Researcher: The target is a DUF3426 domain-containing protein from a Deltaproteobacteria bacterium.

Target sequence: MRWLALVLGALLLAAPARAADAAGAQVLEHKGRWESGYGAQFYNVVGRLKNTSGHELRYVKLRIEALDEHGNVVARTDTYNESAEALAVPDLNPRELLESGKVKPLPVDAEERFRGSFLKEETPAFTDYRVKVIETPEVTPMKVIETREAPPRSPSE

Starting minibinder sequence: SKREKLKKVIKDVFLKIGFDNLDVPKEELDPVKIAKEMLEKIIEEGKEYISEEERKKLEEIFKSFYEHAEENKDSGFPRFDFIVAYMVLRRV

Modelled complex:
Amino acid sequence: MRWLALVLGALLLAAPARAADAAGAQVLEHKGRWESGYGAQFYNVVGRLKNTSGHELRYVKLRIEALDEHGNVVARTDTYNESAEALAVPDLNPRELLESGKVKPLPVDAEERFRGSFLKEETPAFTDYRVKVIETPEVTPMKVIETREAPPRSPSE
Amino acid sequence: SKREKLKKVIKDVFLKIGFDNLDVPKEELDPVKIAKEMLEKIIEEGKEYISEEERKKLEEIFKSFYEHAEENKDSGFPRFDFIVAYMVLRRV
Repeated sequence: MRWLALVLGALLLAAPARAADAAGAQVLEHKGRWESGYGAQFYNVVGRLKNTSGHELRYVKLRIEALDEHGNVVARTDTYNESAEALAVPDLNPRELLESGKVKPLPVDAEERFRGSFLKEETPAFTDYRVKVIETPEVTPMKVIETREAPPRSPSE
Repeated sequence: SKREKLKKVIKDVFLKIGFDNLDVPKEELDPVKIAKEMLEKIIEEGKEYISEEERKKLEEIFKSFYEHAEENKDSGFPRFDFIVAYMVLRRV
């Protein structure tokens, strides 16, 4: 019988993590735990983020760093807000994916979940982790060409 | 090699089917059905490269995927299951 770890929503509160407010997004909370599935063991970091940039964002890219007992980064994994999570799939072309229109932008002030994972057999031993916002590209608004029809001017005589 | 060609089939099938499902609404996404479709396609397209031992290994991995996806279908992260599954599958 395979061990199935239920993610019980422990009322142990996830402390707010404020890793990079100046980067246009804020990590509101995160927690991590080991889970088993798909014939593997992985450490899942789940959290919530908010678009604090004042602009619509194409996505929010996060870097999750596994830390050893000395604070050294021993592994990294990049992830995204949930609507953009496909960008985390290795070997997909991110430009092609973004141009497809299948990745919905994150509206101003919107909150979304994120999840990143470390596969046990690929990850050195670690005792902690941290979450960093590393990219918050803005959706470039379409240039609105306002054509103001000025009243006809009398040409100089 | 047959192994490198099988890895390419797995990658191509996963990326194609995953890409085709990116804009399916989350509440309509059926990760078990998608995983079964992926397995069937990998076996069909990889038939010239796949050994009996490799086929059994893939079937066991996908069975674990089906079971995990069914047990967690109410968790609210069905697309993430694709990412973790791909991380495992590319190691076959």

Modeller: Every structure and every verdict on binding here comes from prediction, not measurement.

Researcher: What does F77V+Y86L do to the binder?

Modeller: It is expected to reduce affinity, so the start remains the current lead. Binder Phe77, in a loop, rests against target Glu82, Arg113 and Arg115, while binder Tyr86, in helix 4, meets target Val89 and Pro90 and hydrogen-bonds to Asp91. Removing the rings may sacrifice these contacts, but the variant cannot be placed reliably.

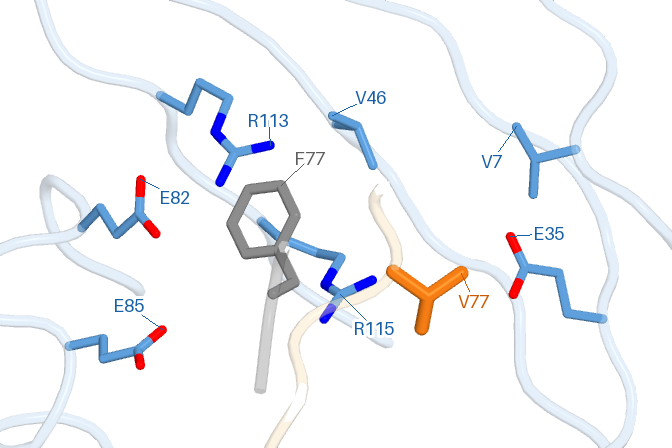
F77V, overlaid on the earlier pose, with the old side chain gray, the new one orange and target residues, including Glu82, Arg113 and Arg115, blue. These views use one predicted model apiece and draw its polar contacts as dashes; the text goes by what most predictions agree on, which may be fewer bonds.

Researcher: And F77N+I83L?

Modeller: This too is expected to reduce affinity. A small polar amide replaces the loop's ring, and binder Ile83, which lay against target Glu85 and Val89, changes its branching. The new pose is uncertain, and neither substitution can be blamed alone.

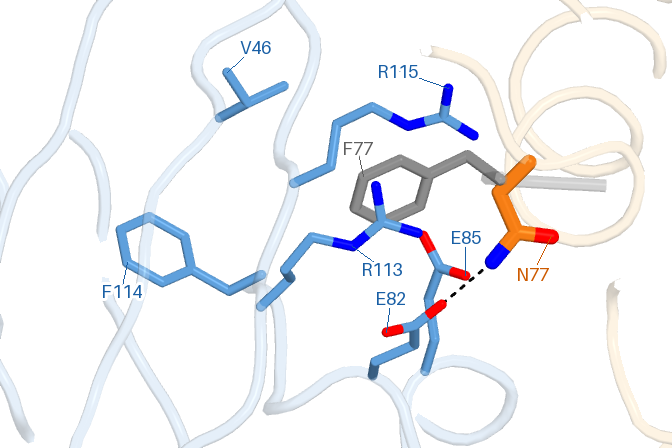
F77N near target Glu82, Arg113 and Arg115.

Researcher: What about E71V, in helix 3?

Modeller: Predicted affinity stays about the same. Neither glutamate nor valine keeps in touch with the target there, and the contacts that shift elsewhere bring no net benefit.

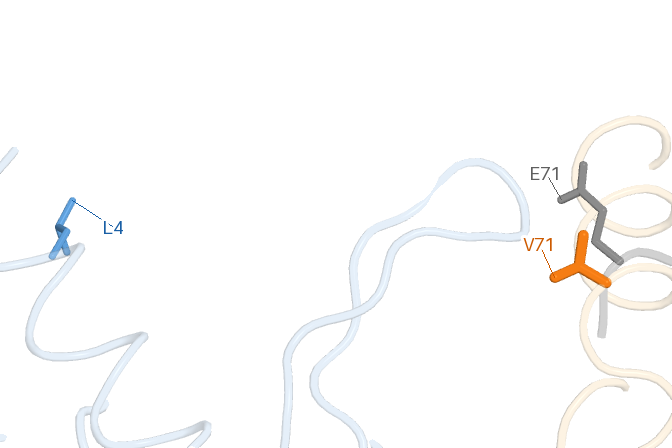
E71V with target Leu4.

Researcher: How does F80Y+V84L fare in helix 4?

Modeller: It is expected to enhance affinity and becomes the current lead. Binder Tyr80 keeps the backbone hydrogen bond to target Glu85 and the packing against Arg115 and Gly116, and its added hydroxyl can now bond to the target's Ser117 backbone. Binder Leu84, like valine, sits against target Tyr38 and Phe42, perhaps filling that aromatic patch better. Either substitution could be responsible.

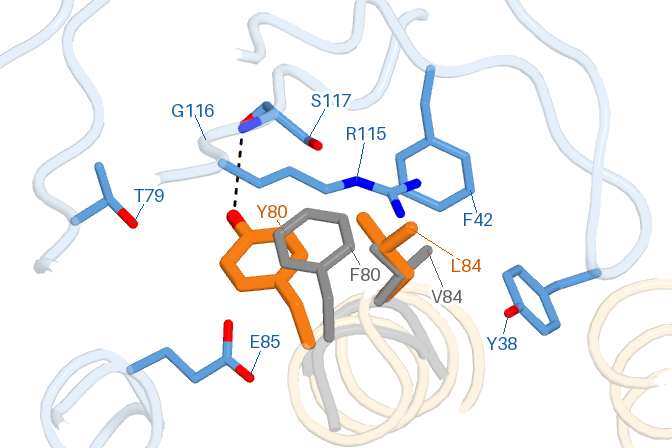
F80Y+V84L among target Tyr38, Phe42, Glu85, Arg115 and Ser117.

Researcher: What happens with A85L, in the same helix?

Modeller: It is expected to enhance affinity greatly, and is carried forward. The contacts do not explain this: alanine lay against target Tyr38, which leucine only grazes, and binder Arg91 loses its salt bridge to target Glu121. Leucine might instead improve the binder's internal packing.

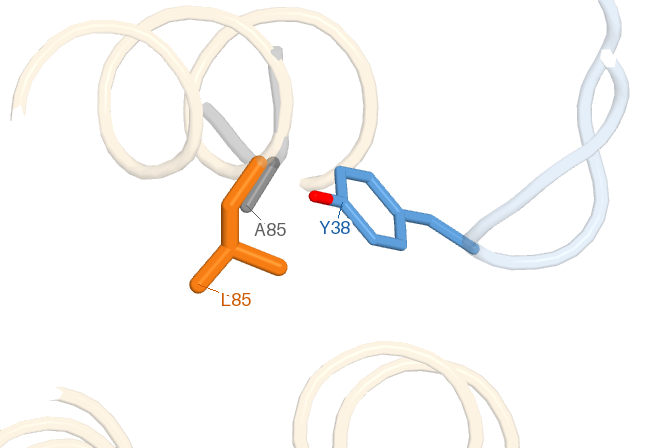
A85L beside target Tyr38.

Researcher: And L15M+L85W?

Modeller: A large reduction in affinity is expected, so the current lead stands. Both binder leucines made only glancing contact, whereas Met15, in helix 1, reaches target Val89, and binder Trp85 leans on target Tyr38. The bulky indole may crowd its surroundings, though this step does not separate the substitutions.

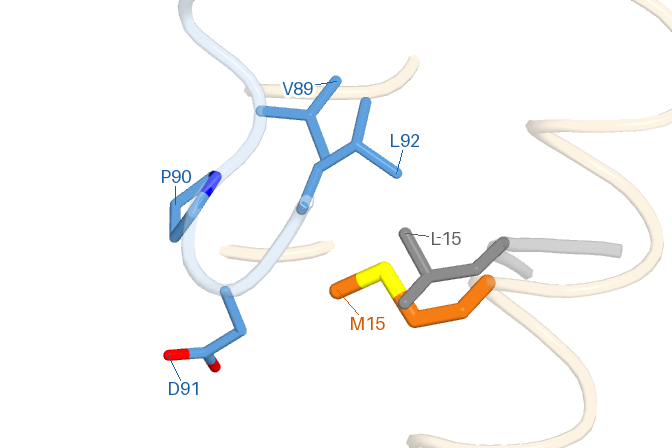
L15M near target Val89, Asp91 and Leu92.

Researcher: What does D20Q do in helix 1?

Modeller: Expected affinity is essentially unchanged. The aspartate only brushed target Lys102, and glutamine finds no lasting partner, so this charge seems dispensable.

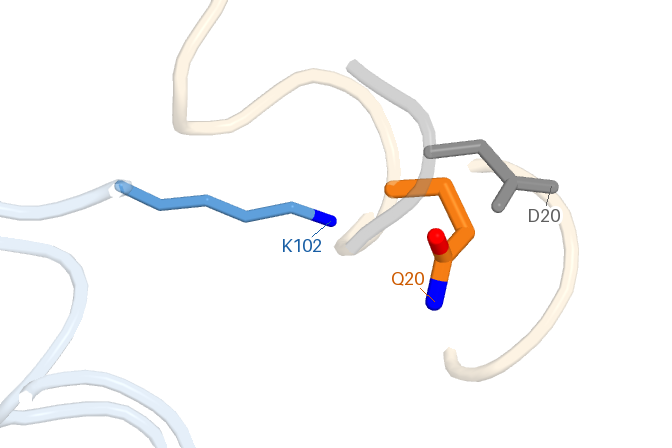
D20Q with target Lys102.

Researcher: How about F77Y+M87L?

Modeller: The predictions put affinity level with the current lead. Binder Tyr77 retains target Val46, Arg113 and Arg115 but lets go of Glu82 and Phe114, suggesting that either ring serves. In helix 4, binder Leu87 trades methionine's faint contact with target Ser117 and Leu119 for packing against Pro90.

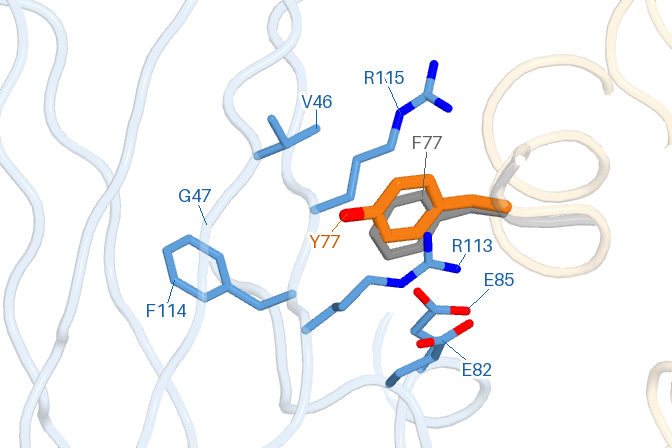
F77Y among target Val46, Arg113 and Arg115.

Researcher: And D74N+F77Y?

Modeller: Again, no real change in affinity is expected. Binder position 74, in helix 3, has no stable target contact before or after. Binder Tyr77 still lies against the target's arginines, whose flat charged groups generally suit aromatic rings.

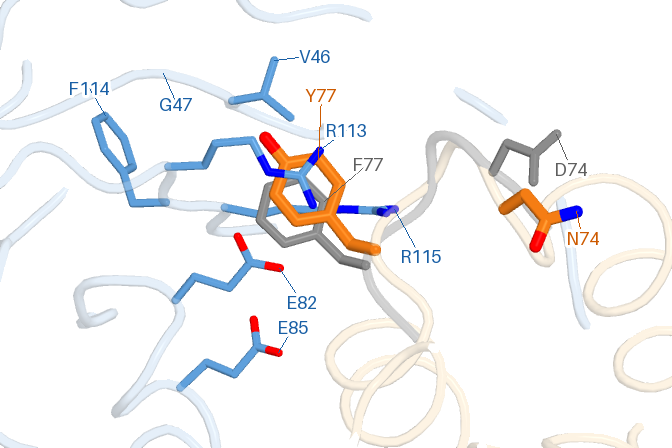
D74N+F77Y with target Val46, Arg113, Phe114 and Arg115.

Researcher: What comes of L84I+R90E, both in helix 4?

Modeller: The pair is expected to reduce affinity. Binder Ile84 keeps target Tyr38 and Phe42 and adds Ser117, though binder Val88 loses target Phe42. Binder Arg90 rested on target Pro90, whereas glutamate gives that up and brings a negative charge near target Asp91. Repulsion is plausible, but altered packing may contribute.

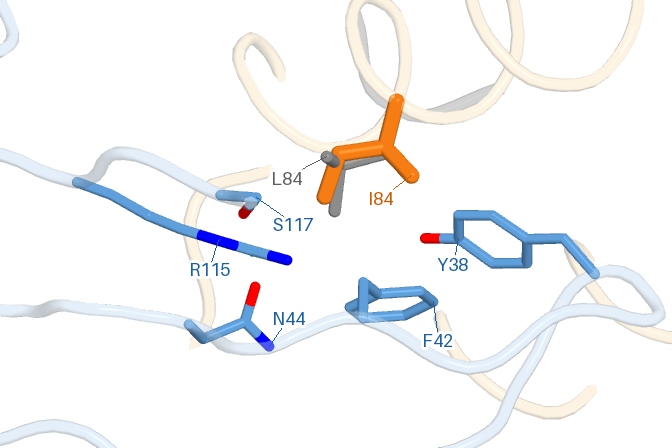
L84I beside target Tyr38, Phe42 and Ser117.

Researcher: What about F19M+R91K?

Modeller: Affinity is predicted to hold steady. In helix 1, binder Met19 covers less of the target than phenylalanine, but keeps target Leu97 and the backbone hydrogen bond to Lys102. In helix 4, binder Lys91 preserves the positive charge and the salt bridge to target Glu122.

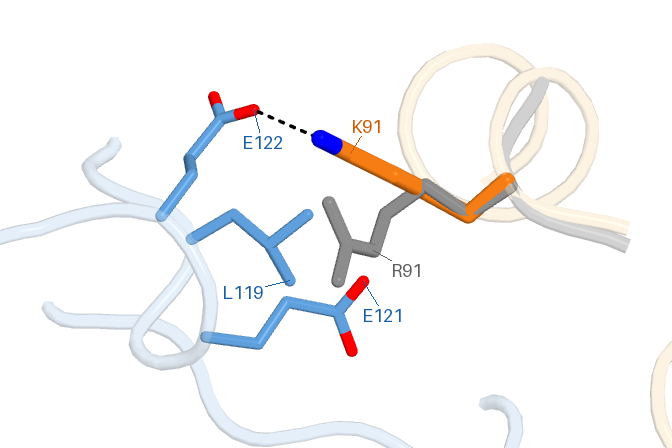
R91K near target Leu119, Glu121 and Glu122.

Researcher: And F19Y alone?

Modeller: It leaves expected affinity much as it was. Tyrosine loses contact with target Ser100 but keeps Leu97 and Lys102, including the backbone hydrogen bond, which needs no particular side chain.

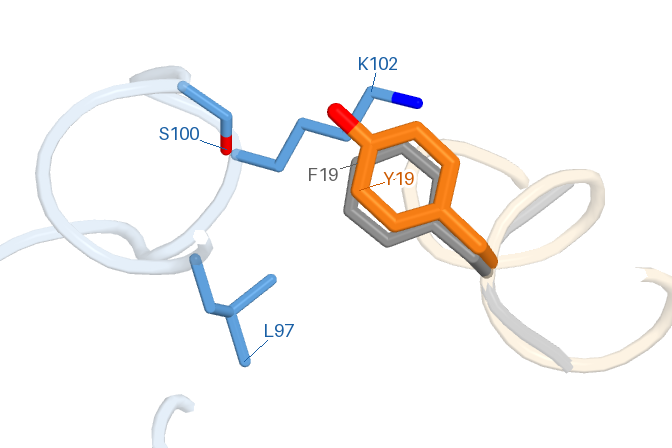
F19Y with target Leu97, Ser100 and Lys102.

Researcher: How does G76V+R90T turn out?

Modeller: This step is expected to reduce affinity. The binder loop loses Gly76's backbone hydrogen bond to target Arg113, perhaps because valine restricts its shape, and binder Thr90 lacks arginine's contact with target Pro90. Binder Tyr86 and Arg91 also lose their bonds to target Asp91 and Glu122, respectively, although the arginine picks up target Glu121. The cost could come from either substitution.

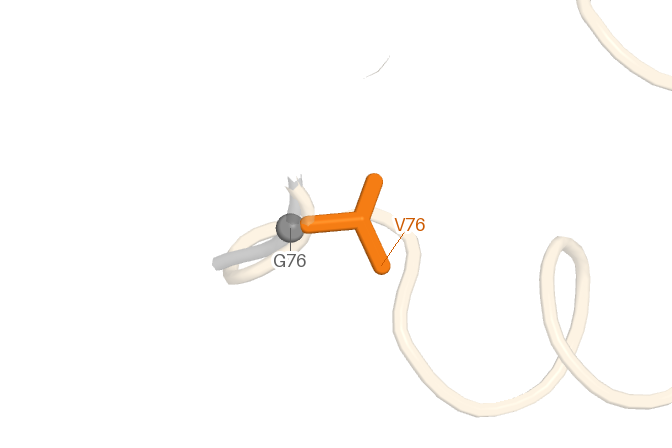
G76V, with no target residue close enough to draw.

Researcher: What about L22R+I61W?

Modeller: Reduced affinity is expected. Binder Leu22, in helix 1, nestled against target Ala86, Leu97 and Lys102. Arginine puts a positive charge beside that lysine, and binder Phe19 loses its hydrogen bond to it. These changes may outweigh the packing and hydrogen bond that binder Trp61, in helix 3, gains with target Tyr38, though the tryptophan could carry its own cost.

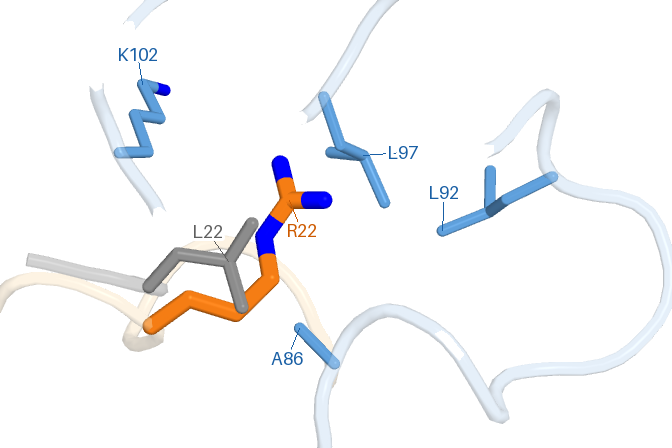
L22R among target Ala86, Leu97 and Lys102.

Researcher: And F19I?

Modeller: There is little difference in predicted affinity. Binder Ile19 touches target Glu96 and Leu97, giving up the ring's packing against Ser100 and Lys102, while the backbone hydrogen bond persists. A ring appears unnecessary here.

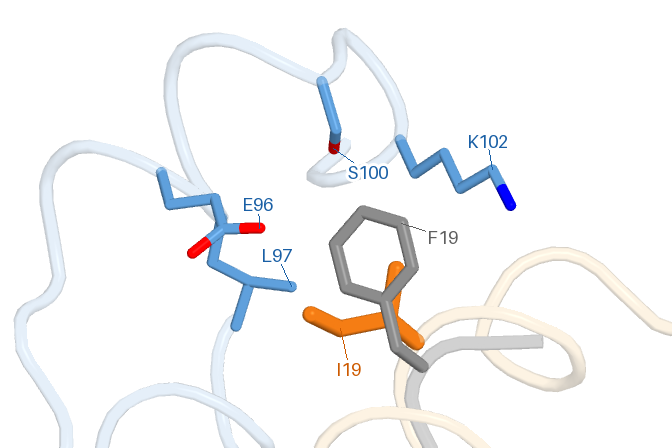
F19I near target Glu96, Leu97 and Lys102.

Researcher: What does L15M+V88A give?

Modeller: Expected affinity roughly matches the current lead. Binder Met15 settles against target Val89 and Leu92, which leucine only skimmed, while binder Ala88, in helix 4, loses valine's contact with target Phe42. Methionine's tolerance here hints that tryptophan was the trouble in L15M+L85W, although effects could be cancelling.

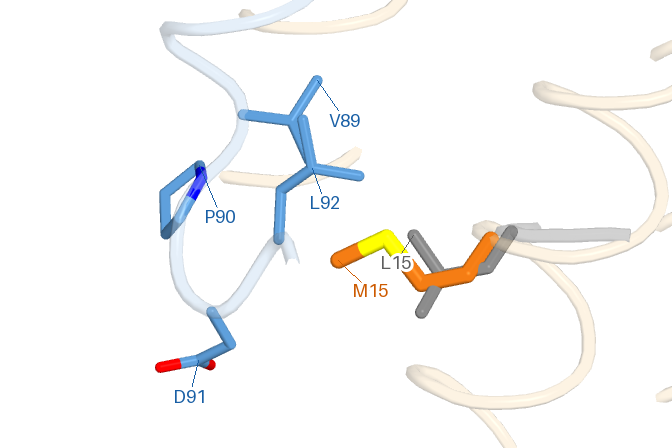
L15M beside target Val89 and Leu92.

Researcher: How about G18Y+P78D?

Modeller: The pair is expected to enhance affinity and joins the current lead. Neither position had a lasting target contact before. Now binder Tyr18, in helix 1, covers target Ala86 and Val89, and binder Asp78, in the loop, forms salt bridges with target Arg113 and Arg115. Added packing, attraction or both apparently outweigh the aspartate's closeness to target Glu82 and Glu85.

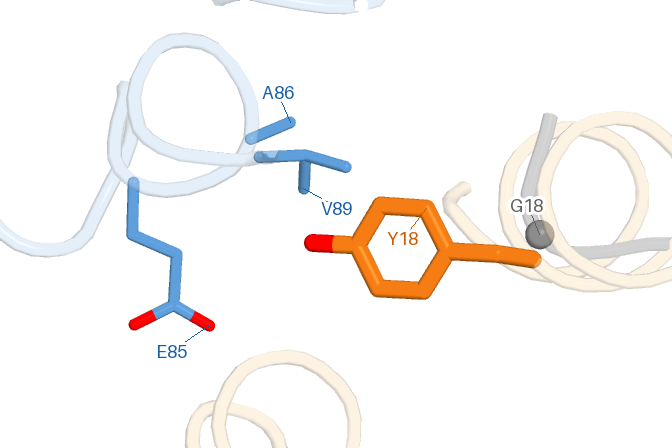
G18Y with target Glu85, Ala86 and Val89.

Researcher: And F19D+M87W?

Modeller: No appreciable shift in affinity is predicted, so neither is kept. Binder Phe19 by now only grazes target Lys102. Aspartate forms a salt bridge with that lysine, but binder Asp23 loses its own, possibly an even trade. Binder Trp87 meets target Leu119, whereas methionine met Phe42.

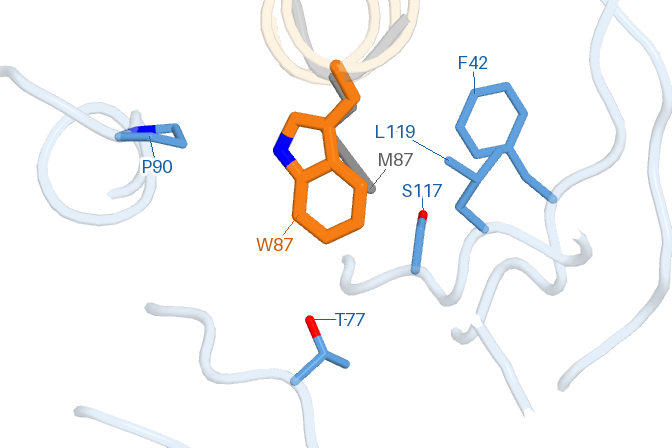
M87W near target Phe42, Pro90 and Leu119.

Researcher: Which design ranks highest overall?

Modeller: The one carrying G18Y+P78D+F80Y+V84L+A85L. Together these are expected to enhance affinity greatly over the start, and the interface is predicted with confidence.

Its sequence: SKREKLKKVIKDVFLKIYFDNLDVPKEELDPVKIAKEMLEKIIEEGKEYISEEERKKLEEIFKSFYEHAEENKDSGFDRYDFILLYMVLRRV

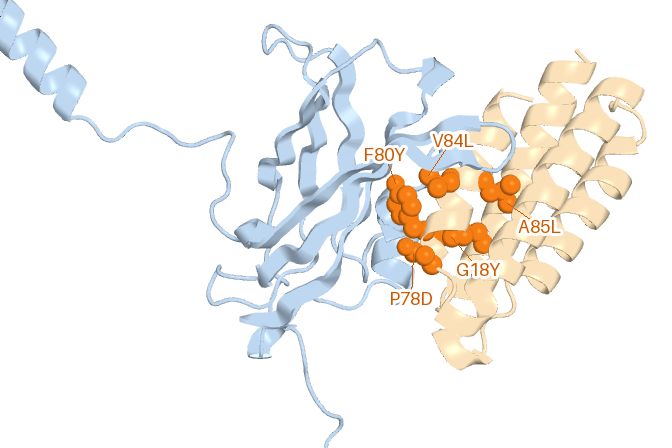
The whole final complex, with the target pale blue, the binder pale orange and the side chains of G18Y+P78D+F80Y+V84L+A85L as orange spheres.

Researcher: So what does this target want from a binder?

Modeller: The predictions favor a largely hydrophobic face on helix 4. Binder Tyr80 lies against target Glu85, Arg115 and Gly116, binder Leu84 against target Tyr38 and Phe42, and binder Tyr86 against target Val89 and Pro90. Binder Tyr18 extends this surface over target Ala86. Leucine at binder position 85 is the only gain traced to a single substitution, despite its scant target contact.

Around that face, they favor complementary charges: acidic binder residues at 78 and 81 for the target's Arg113 and Arg115 patch and at 23 for target Lys102, and basic ones at 90 and 91 for target Asp91, Glu121 and Glu122. Binder position 19 accepts varied side chains, and 20, 71 and 74 look tolerant.

The cautions come from paired substitutions, so they are less certain. In the binder, the predictions favor keeping Gly76, Arg90 and aromatic rings at 77 and 86, and avoiding tryptophan at 85, a positive charge at 22 and a negative charge at 90.